Nanobody side chains at the surface of a Panacibacter response regulator

The nanobody covers a patch of a Panacibacter response regulator where a helix, bearing both hydrophobic and basic side chains, lies beside a strand carrying a glutamate and the loops nearby.

Target sequence: MSTNSRQVRSCLIDDDFIHQFGMKRMIQRYQPSEGVIEFSNGLDAINFFKTPHSDSEIPELIFLDINMPVMNGWEFMDEFVKIRSTIQKKIDIYILSSSTDSQDIQKAKSNPEITDYIVKPLTPDLLKNIFLSEKEKEQIH

Starting nanobody: EVQLVESGGGLVQTGDSLRLSCAASGSISSLNDVAWFRQAPGKQRELVARVFGSGRTSYADFAKVRFTISRDTAKQTVYLQMSSLRPEDTAVYYCAVADSYNLYWGQGTQVTVSS

Folding the sequences together gives this model.
Amino acid sequence: MSTNSRQVRSCLIDDDFIHQFGMKRMIQRYQPSEGVIEFSNGLDAINFFKTPHSDSEIPELIFLDINMPVMNGWEFMDEFVKIRSTIQKKIDIYILSSSTDSQDIQKAKSNPEITDYIVKPLTPDLLKNIFLSEKEKEQIH
Amino acid sequence: EVQLVESGGGLVQTGDSLRLSCAASGSISSLNDVAWFRQAPGKQRELVARVFGSGRTSYADFAKVRFTISRDTAKQTVYLQMSSLRPEDTAVYYCAVADSYNLYWGQGTQVTVSS
């Protein structure tokens, strides 16, 4: 494995099978030895986080889509903030959405548990920068 | 190029069962991540059921009790067993397989459930 790589476990919460496949390929090219945890809706995802896990099983990064059946991305965030204090690990949440609606962007900015709002598509360069940010813990804007 | 070939759709009555099959036309490296989706007229495509590489399954609420996804790796085939069908299950059903390198997508099979 690369000496420059930080091991960062990622979670994809997205009902779009094609988008999840593309994201998984990009993540695995950057971190080939790390698994990717996947959920097709917010309910399955929140139930995972409500169940006790070892620290190594909890992801450091979540890529969260808004428009999903059963439990959408905003509903997931509402539930996640209720349980966040029970999780001892820092988790960065990036929203991925096709929406450029200023209300969606502002809603994301107003939630301290959301790291950033990214308008699709997520490019390989942006993904690389996200992983570098996780490794260094400091981002210069 | 490998393609997924769906079969088993058709016109049935409320309460009937159907088994959808989705077979690969050539060799794929794995059936680690397989799913069924459906799309009703005028609606967006939605997940019905998925099996992840870990073996974990995920079902939409409407499918949890009535539908079962399975796979047969020796035959390179994905199945969806549907029971207690209702008119709202009317849709084109698509199978999908992601292996380590490629995403495969079926052309869809129509399921029509009459009242």
């Amino acid at each position: 494995m690369s000496t420059n790589s930080r091991q960062v476990r990622s979670c994809l919460i997205d009902d779009d099978f094609i988008h999840q496949f593309g994201m998984k390929r990009m993540i695995q090219r950057y971190q080939p030895s790390e698994g990717v945890i996947e959920f097709s809706n917010g309910l399955d995802a929140i139930n995972f986080f409500k169940t006790p896990h070892s620290d190594s099983e909890i992801p450091e990064l979540i890529f969260l889509d808004i428009n999903m059946p059963v439990m959408n991305g905003w509903e997931f965030m509402d539930e996640f903030v209720k349980i966040r204090s029970t999780i001892q690990k820092k988790i960065d949440i990036y929203i991925l959405s096709s929406s450029t609606d200023s209300q969606d962007i502002q809603k994301a900015k107003s939630n301290p548990e959301i790291t950033d709002y990214i308008v699709k598509p997520l490019t390989p360069d942006l993904l690389k920068n996200i992983f570098l940010s996780e490794k260094e813990k400091e981002q210069i804007h | 190029e490998v393609q997924l070939v769906e079969s088993g759709g058709g016109l049935v009555q409320t309460g009937d069962s159907l088994r959808l099959s989705c077979a690969a036309s050539g060799s794929i490296s794995s059936l680690n991540d397989v799913a069924w989706f459906r799309q009703a007229p005028g609606k967006q495509r939605e997940l019905v059921a998925r099996v992840f590489g870990s073996g974990r399954t995920s079902y939409a609420d409407f499918a949890k009790v009535r539908f079962t996804i399975s796979r047969d790796t020796a035959k390179q085939t994905v199945y969806l067993q549907m029971s207690s069908l209702r008119p709202e299950d009317t849709a084109v059903y698509y199978c999908a397989v992601a292996d380590s390198y490629n995403l495969y997508w079926g052309q869809g099979t129509q399921v029509t459930v009459s009242s």

Residues are numbered sequentially along each chain, not by an antibody scheme. The target's helix presents F17, I18, Q20, F21, K24 and R25, and its strand presents E38 and F39. Structures and outcomes alike are computed rather than measured, with each effect drawn from a comparison of predicted interfaces. Every variant is built on and compared with the working design, the best so far.

The first swap, F52Y, adds a hydroxyl to a CDR2 ring that rests against target E38. The mutation is predicted to compromise affinity. The variant has no reliable pose, so its contacts cannot explain why.

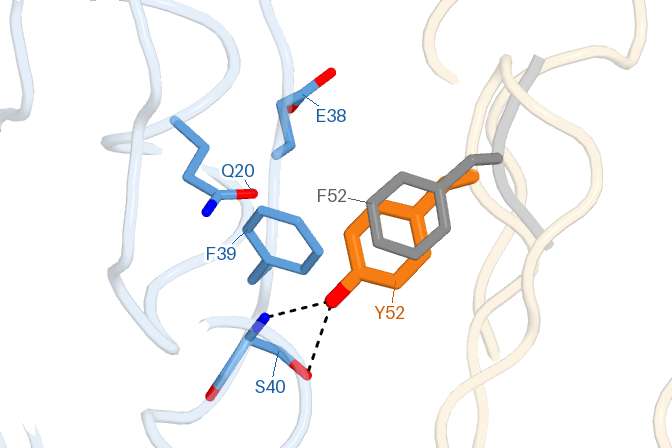
F52Y beside target Q20, E38, F39 and S40, with the old side chain gray, the new one orange and target residues blue. The close-ups each come from a single predicted structure, whose polar contacts are dashed; some don't hold up in repeat predictions, and the text doesn't count them.

F52R replaces the same ring, next to target E38, with a cation. This variant behaves as a compromised binder in the prediction. Its placement is uncertain, and an opposite charge near E38 apparently cannot substitute for the ring.

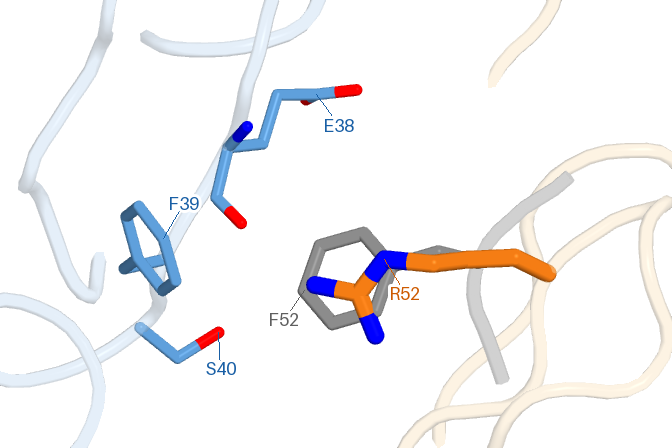
F52R laid onto the earlier pose, near target E38, F39 and S40.

In CDR1, D33Y replaces an aspartate that pairs with target K24 but lies near the like charge of target E38. The variant's predicted affinity sinks below that of the working design. No clear pose emerges; the lost salt bridge may outweigh any relief from repulsion.

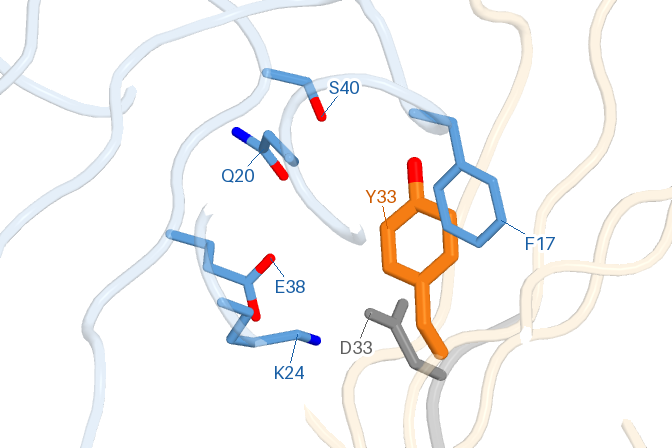
D33Y laid onto the earlier pose, near target F17, K24 and E38.

Y101E changes a CDR3 tyrosine that only grazes target F21 and R25. Adding this swap is expected to make binding tighter. E101 forms a salt bridge and a backbone hydrogen bond with R25, suggesting that an acid suits this basic part of the helix better than a loosely held ring. Y101E enters the working design.

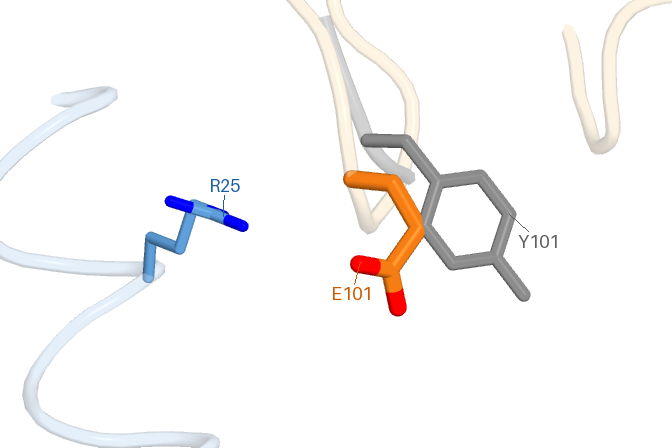
Y101E beside target R25.

R50P+F52I alters two CDR2 residues. R50 lies against target F17, hydrogen-bonds to Q20 and pairs with E38, though close to the positive K24, while binder F52 now touches target E38 and F39. The variant is predicted to bind far less tightly. It cannot be placed reliably, and either backbone strain from proline or the lost contacts could be responsible.

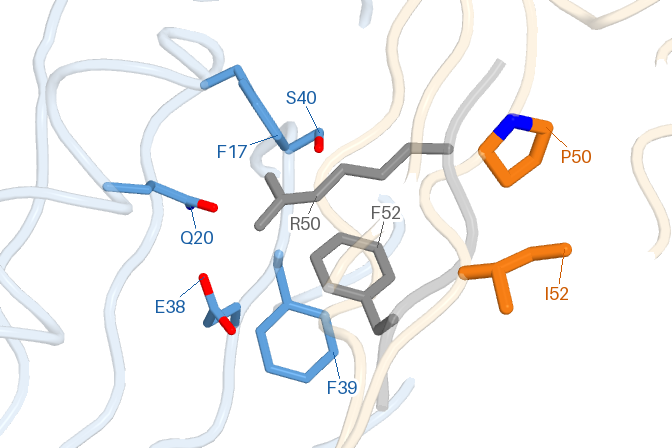
R50P+F52I laid onto the earlier pose, near target F17, Q20, E38 and F39.

D33E+R50K keeps both charges but reshapes the partners of target K24 and E38. Assuming the binder acquires both swaps, the modelled complex will be far less stable. The pose is unresolved, but charge alone seems insufficient at one or both positions.

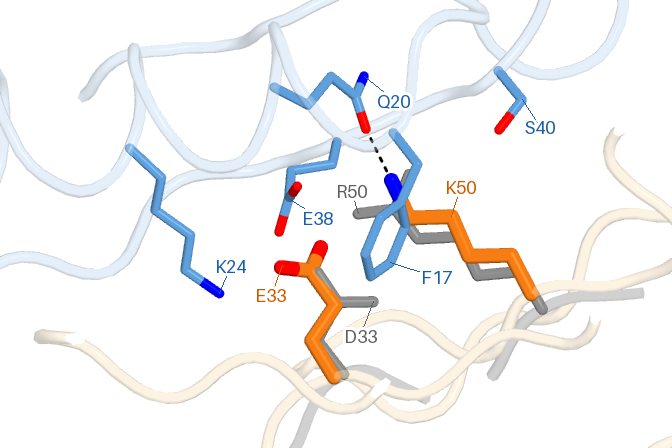
D33E+R50K beside target F17, Q20, K24 and E38.

D33Y+S100Q replaces the aspartate, which now touches target F17 as well as K24, and a CDR3 serine that brushes target R25. Together the swaps sharply compromise predicted affinity. There is no dependable pose, and although the loss echoes D33Y alone, the share due to S100Q is unknown.

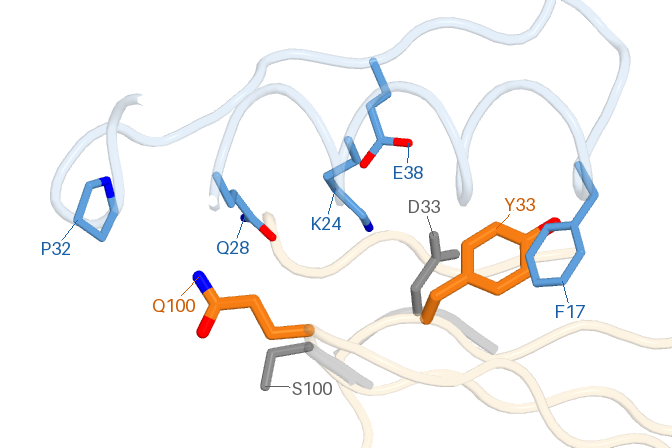
D33Y+S100Q laid onto the earlier pose, near target F17, K24, Q28 and E38.

R50G removes the side chain that reaches target F17, Q20 and E38. The variant is modelled as a compromised binder. Its pose is uncertain; glycine offers nothing to set against F17 and may loosen the backbone.

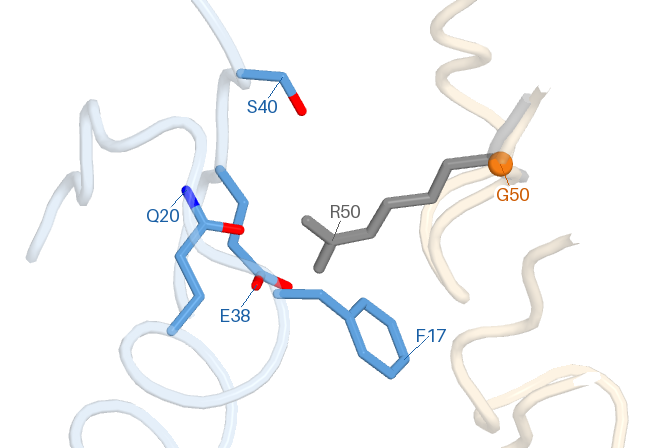
R50G laid onto the earlier pose, near target F17, Q20 and E38.

D33Y+D99N removes two acids, the partner of target K24 and a CDR3 residue that skims target F21. Computed affinity falls far below that of the working design. No settled pose separates the two effects, though losing the K24 salt bridge is again a plausible cause.

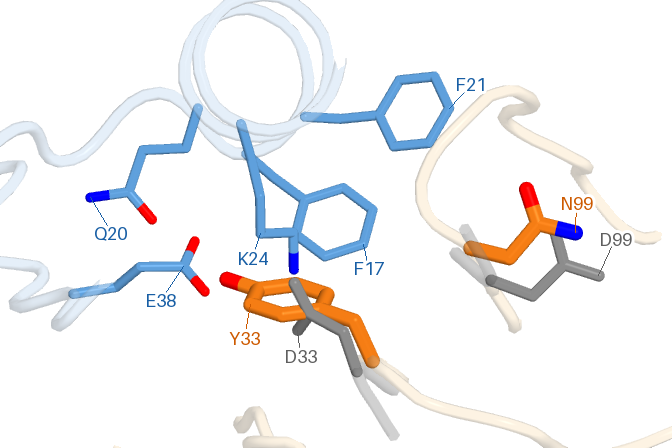
D33Y+D99N laid onto the earlier pose, near target F17, F21 and K24.

F52Y returns, now alongside E101, at the ring touching target E38 and F39. Adding it is expected to make binding weaker. Y52 keeps E38, loses F39 and hydrogen-bonds to the backbone and side chain of target S40. These bonds may not repay the lost packing and the cost of stripping water from the hydroxyl.

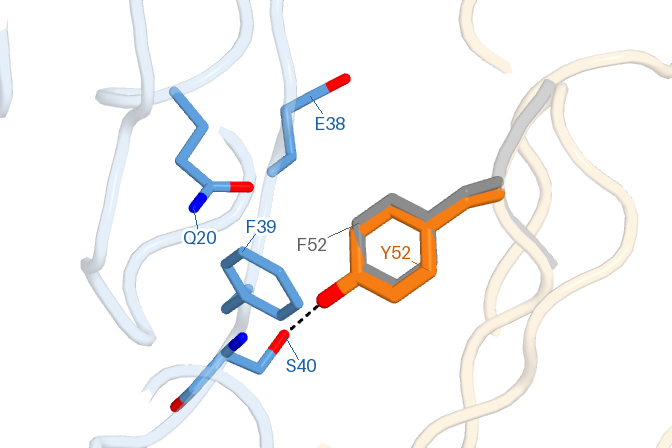
F52Y beside target Q20, E38, F39 and S40.

F52R+L103F changes that same ring and a CDR3 leucine lying against target F17 and F21. The variant is predicted to bind much less tightly. With no trustworthy pose, crowding by F103 cannot be distinguished from the penalty already seen for F52R.

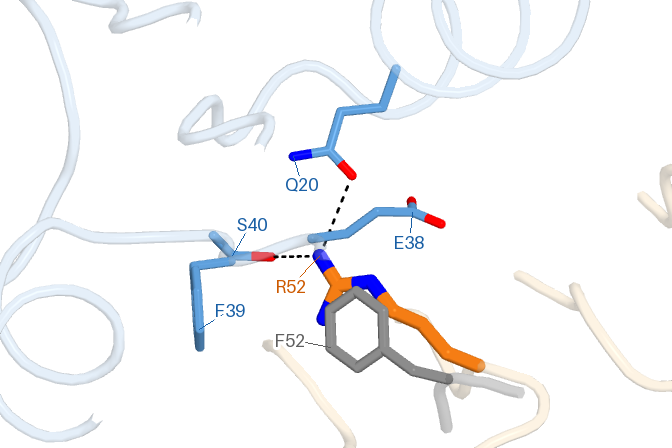
F52R beside target Q20, E38, F39 and S40.

F52Y+N102A modifies the ring on target E38 and F39 and trims a CDR3 asparagine that scarcely reaches target F21. With both swaps, the complex is expected to be less stable. The geometry is undetermined, but N102A evidently does not rescue the tyrosine.

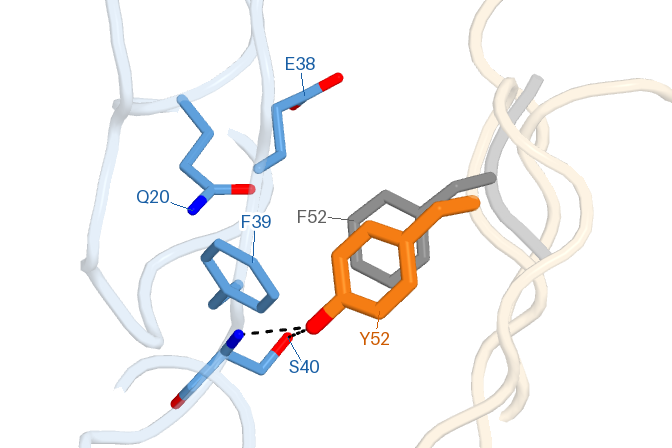
F52Y near target Q20, E38, F39 and S40.

R50S puts a small polar residue in place of the arginine that contacts target F17, Q20 and E38 and approaches K24. The mutation greatly boosts predicted affinity. S50 keeps only the F17 contact, while its neighbours rearrange: binder F52 gains target F17 and Q20, and framework F37 gains target I18. Binder D33 is no longer close to target E38, and binder A96 and L103 leave F17. Removing a bulky cation may let the surfaces settle together. Since glycine did not help, serine presumably adds something, perhaps a little packing or a firmer backbone. R50S is carried forward with Y101E.

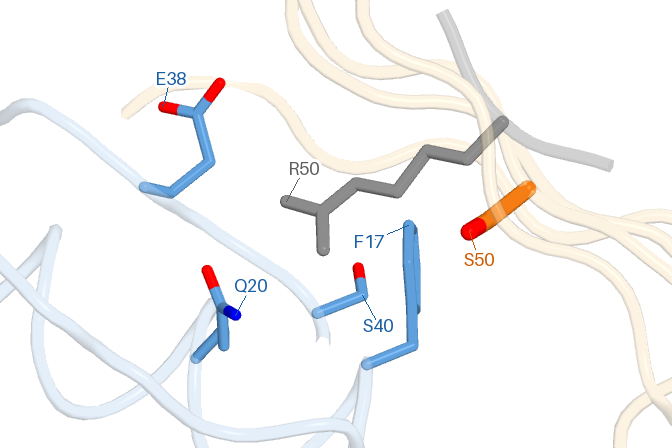
R50S beside target F17, Q20, E38 and S40.

D33K reverses the charge of the residue that touches target F17 and pairs with K24. The variant behaves as a severely compromised binder in the prediction. No pose is reliable, but trading attraction to K24 for repulsion is a likely reason.

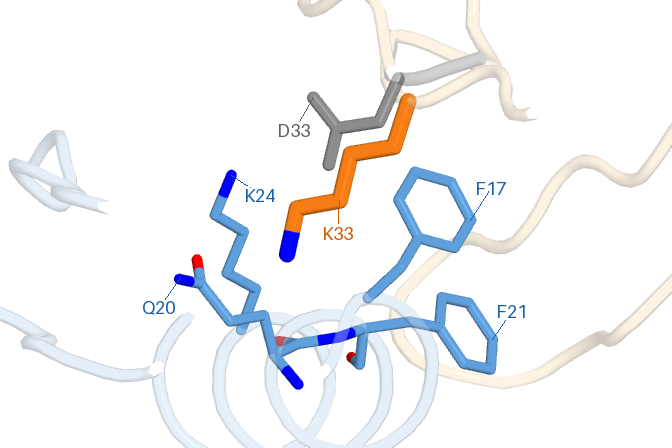
D33K laid onto the earlier pose, near target F17, Q20, F21 and K24.

F52Y+S58Y alters the ring now seated on target F17, Q20 and E38, and a CDR2 serine in glancing contact with target S40. The variant's predicted affinity rises above that of the working design. Y52 retains all those partners, Y58 spreads over target D15, S40 and P69, and framework L47 meets target F17. The added loop coverage may explain the gain, but neither swap is tested alone alongside S50, so neither can take the credit. Both are kept.

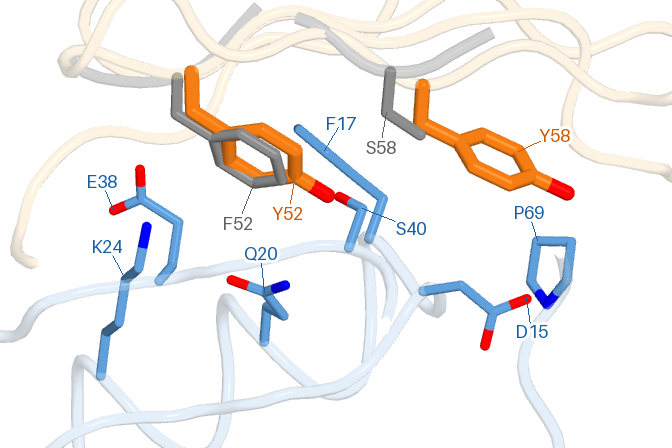
F52Y+S58Y beside target D15, F17, Q20, E38, S40 and P69.

Y52I+S100T puts branched side chains in place of the ring on target F17, Q20 and E38 and the serine at the fringe of target R25 and Q28. Adding the pair is expected to make binding far weaker. The variant lacks a credible pose. Isoleucine may be unable to replace a flat ring, though S100T could also contribute.

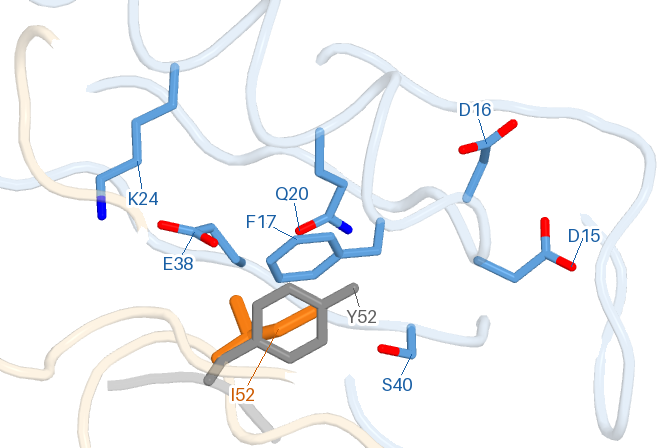
Y52I beside target F17, Q20, E38 and S40.

The best design overall carries R50S+F52Y+S58Y+Y101E. It is predicted to bind far better than the starting nanobody, with moderate confidence in the modelled interface.

Final nanobody: EVQLVESGGGLVQTGDSLRLSCAASGSISSLNDVAWFRQAPGKQRELVASVYGSGRTYYADFAKVRFTISRDTAKQTVYLQMSSLRPEDTAVYYCAVADSENLYWGQGTQVTVSS

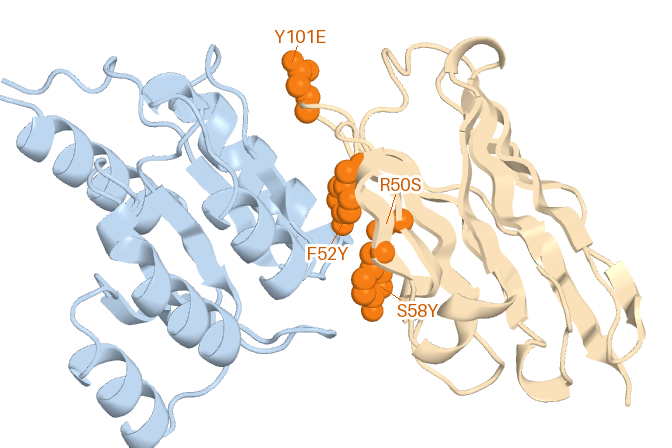
The whole final complex, with the target pale blue, the binder pale orange and side chains that differ from the start as orange spheres.

The predictions favor a binder that encloses target F17, here with D33, A35, F37, L47, S50, Y52 and A98, and extends hydrophobic contact to target I18 through F37 and W105 and to target F21 through A98 and L103. In CDR2 they favor serine over arginine or glycine at position 50 and an aromatic ring at 52, where tyrosine appears in an improved design only together with S50 and the loop-covering Y58. Around this core they favor complementary polar groups: aspartate at binder position 33 for target K24, binder S54 and R56 for target E38, and glutamate at 101 near target R25, although only its backbone hydrogen bond persists in the final model. They disfavor tyrosine or lysine at 33 and arginine at 52. Proline or lysine at 50, glutamate at 33 and isoleucine at 52 are also suspect, but only on the evidence of paired swaps.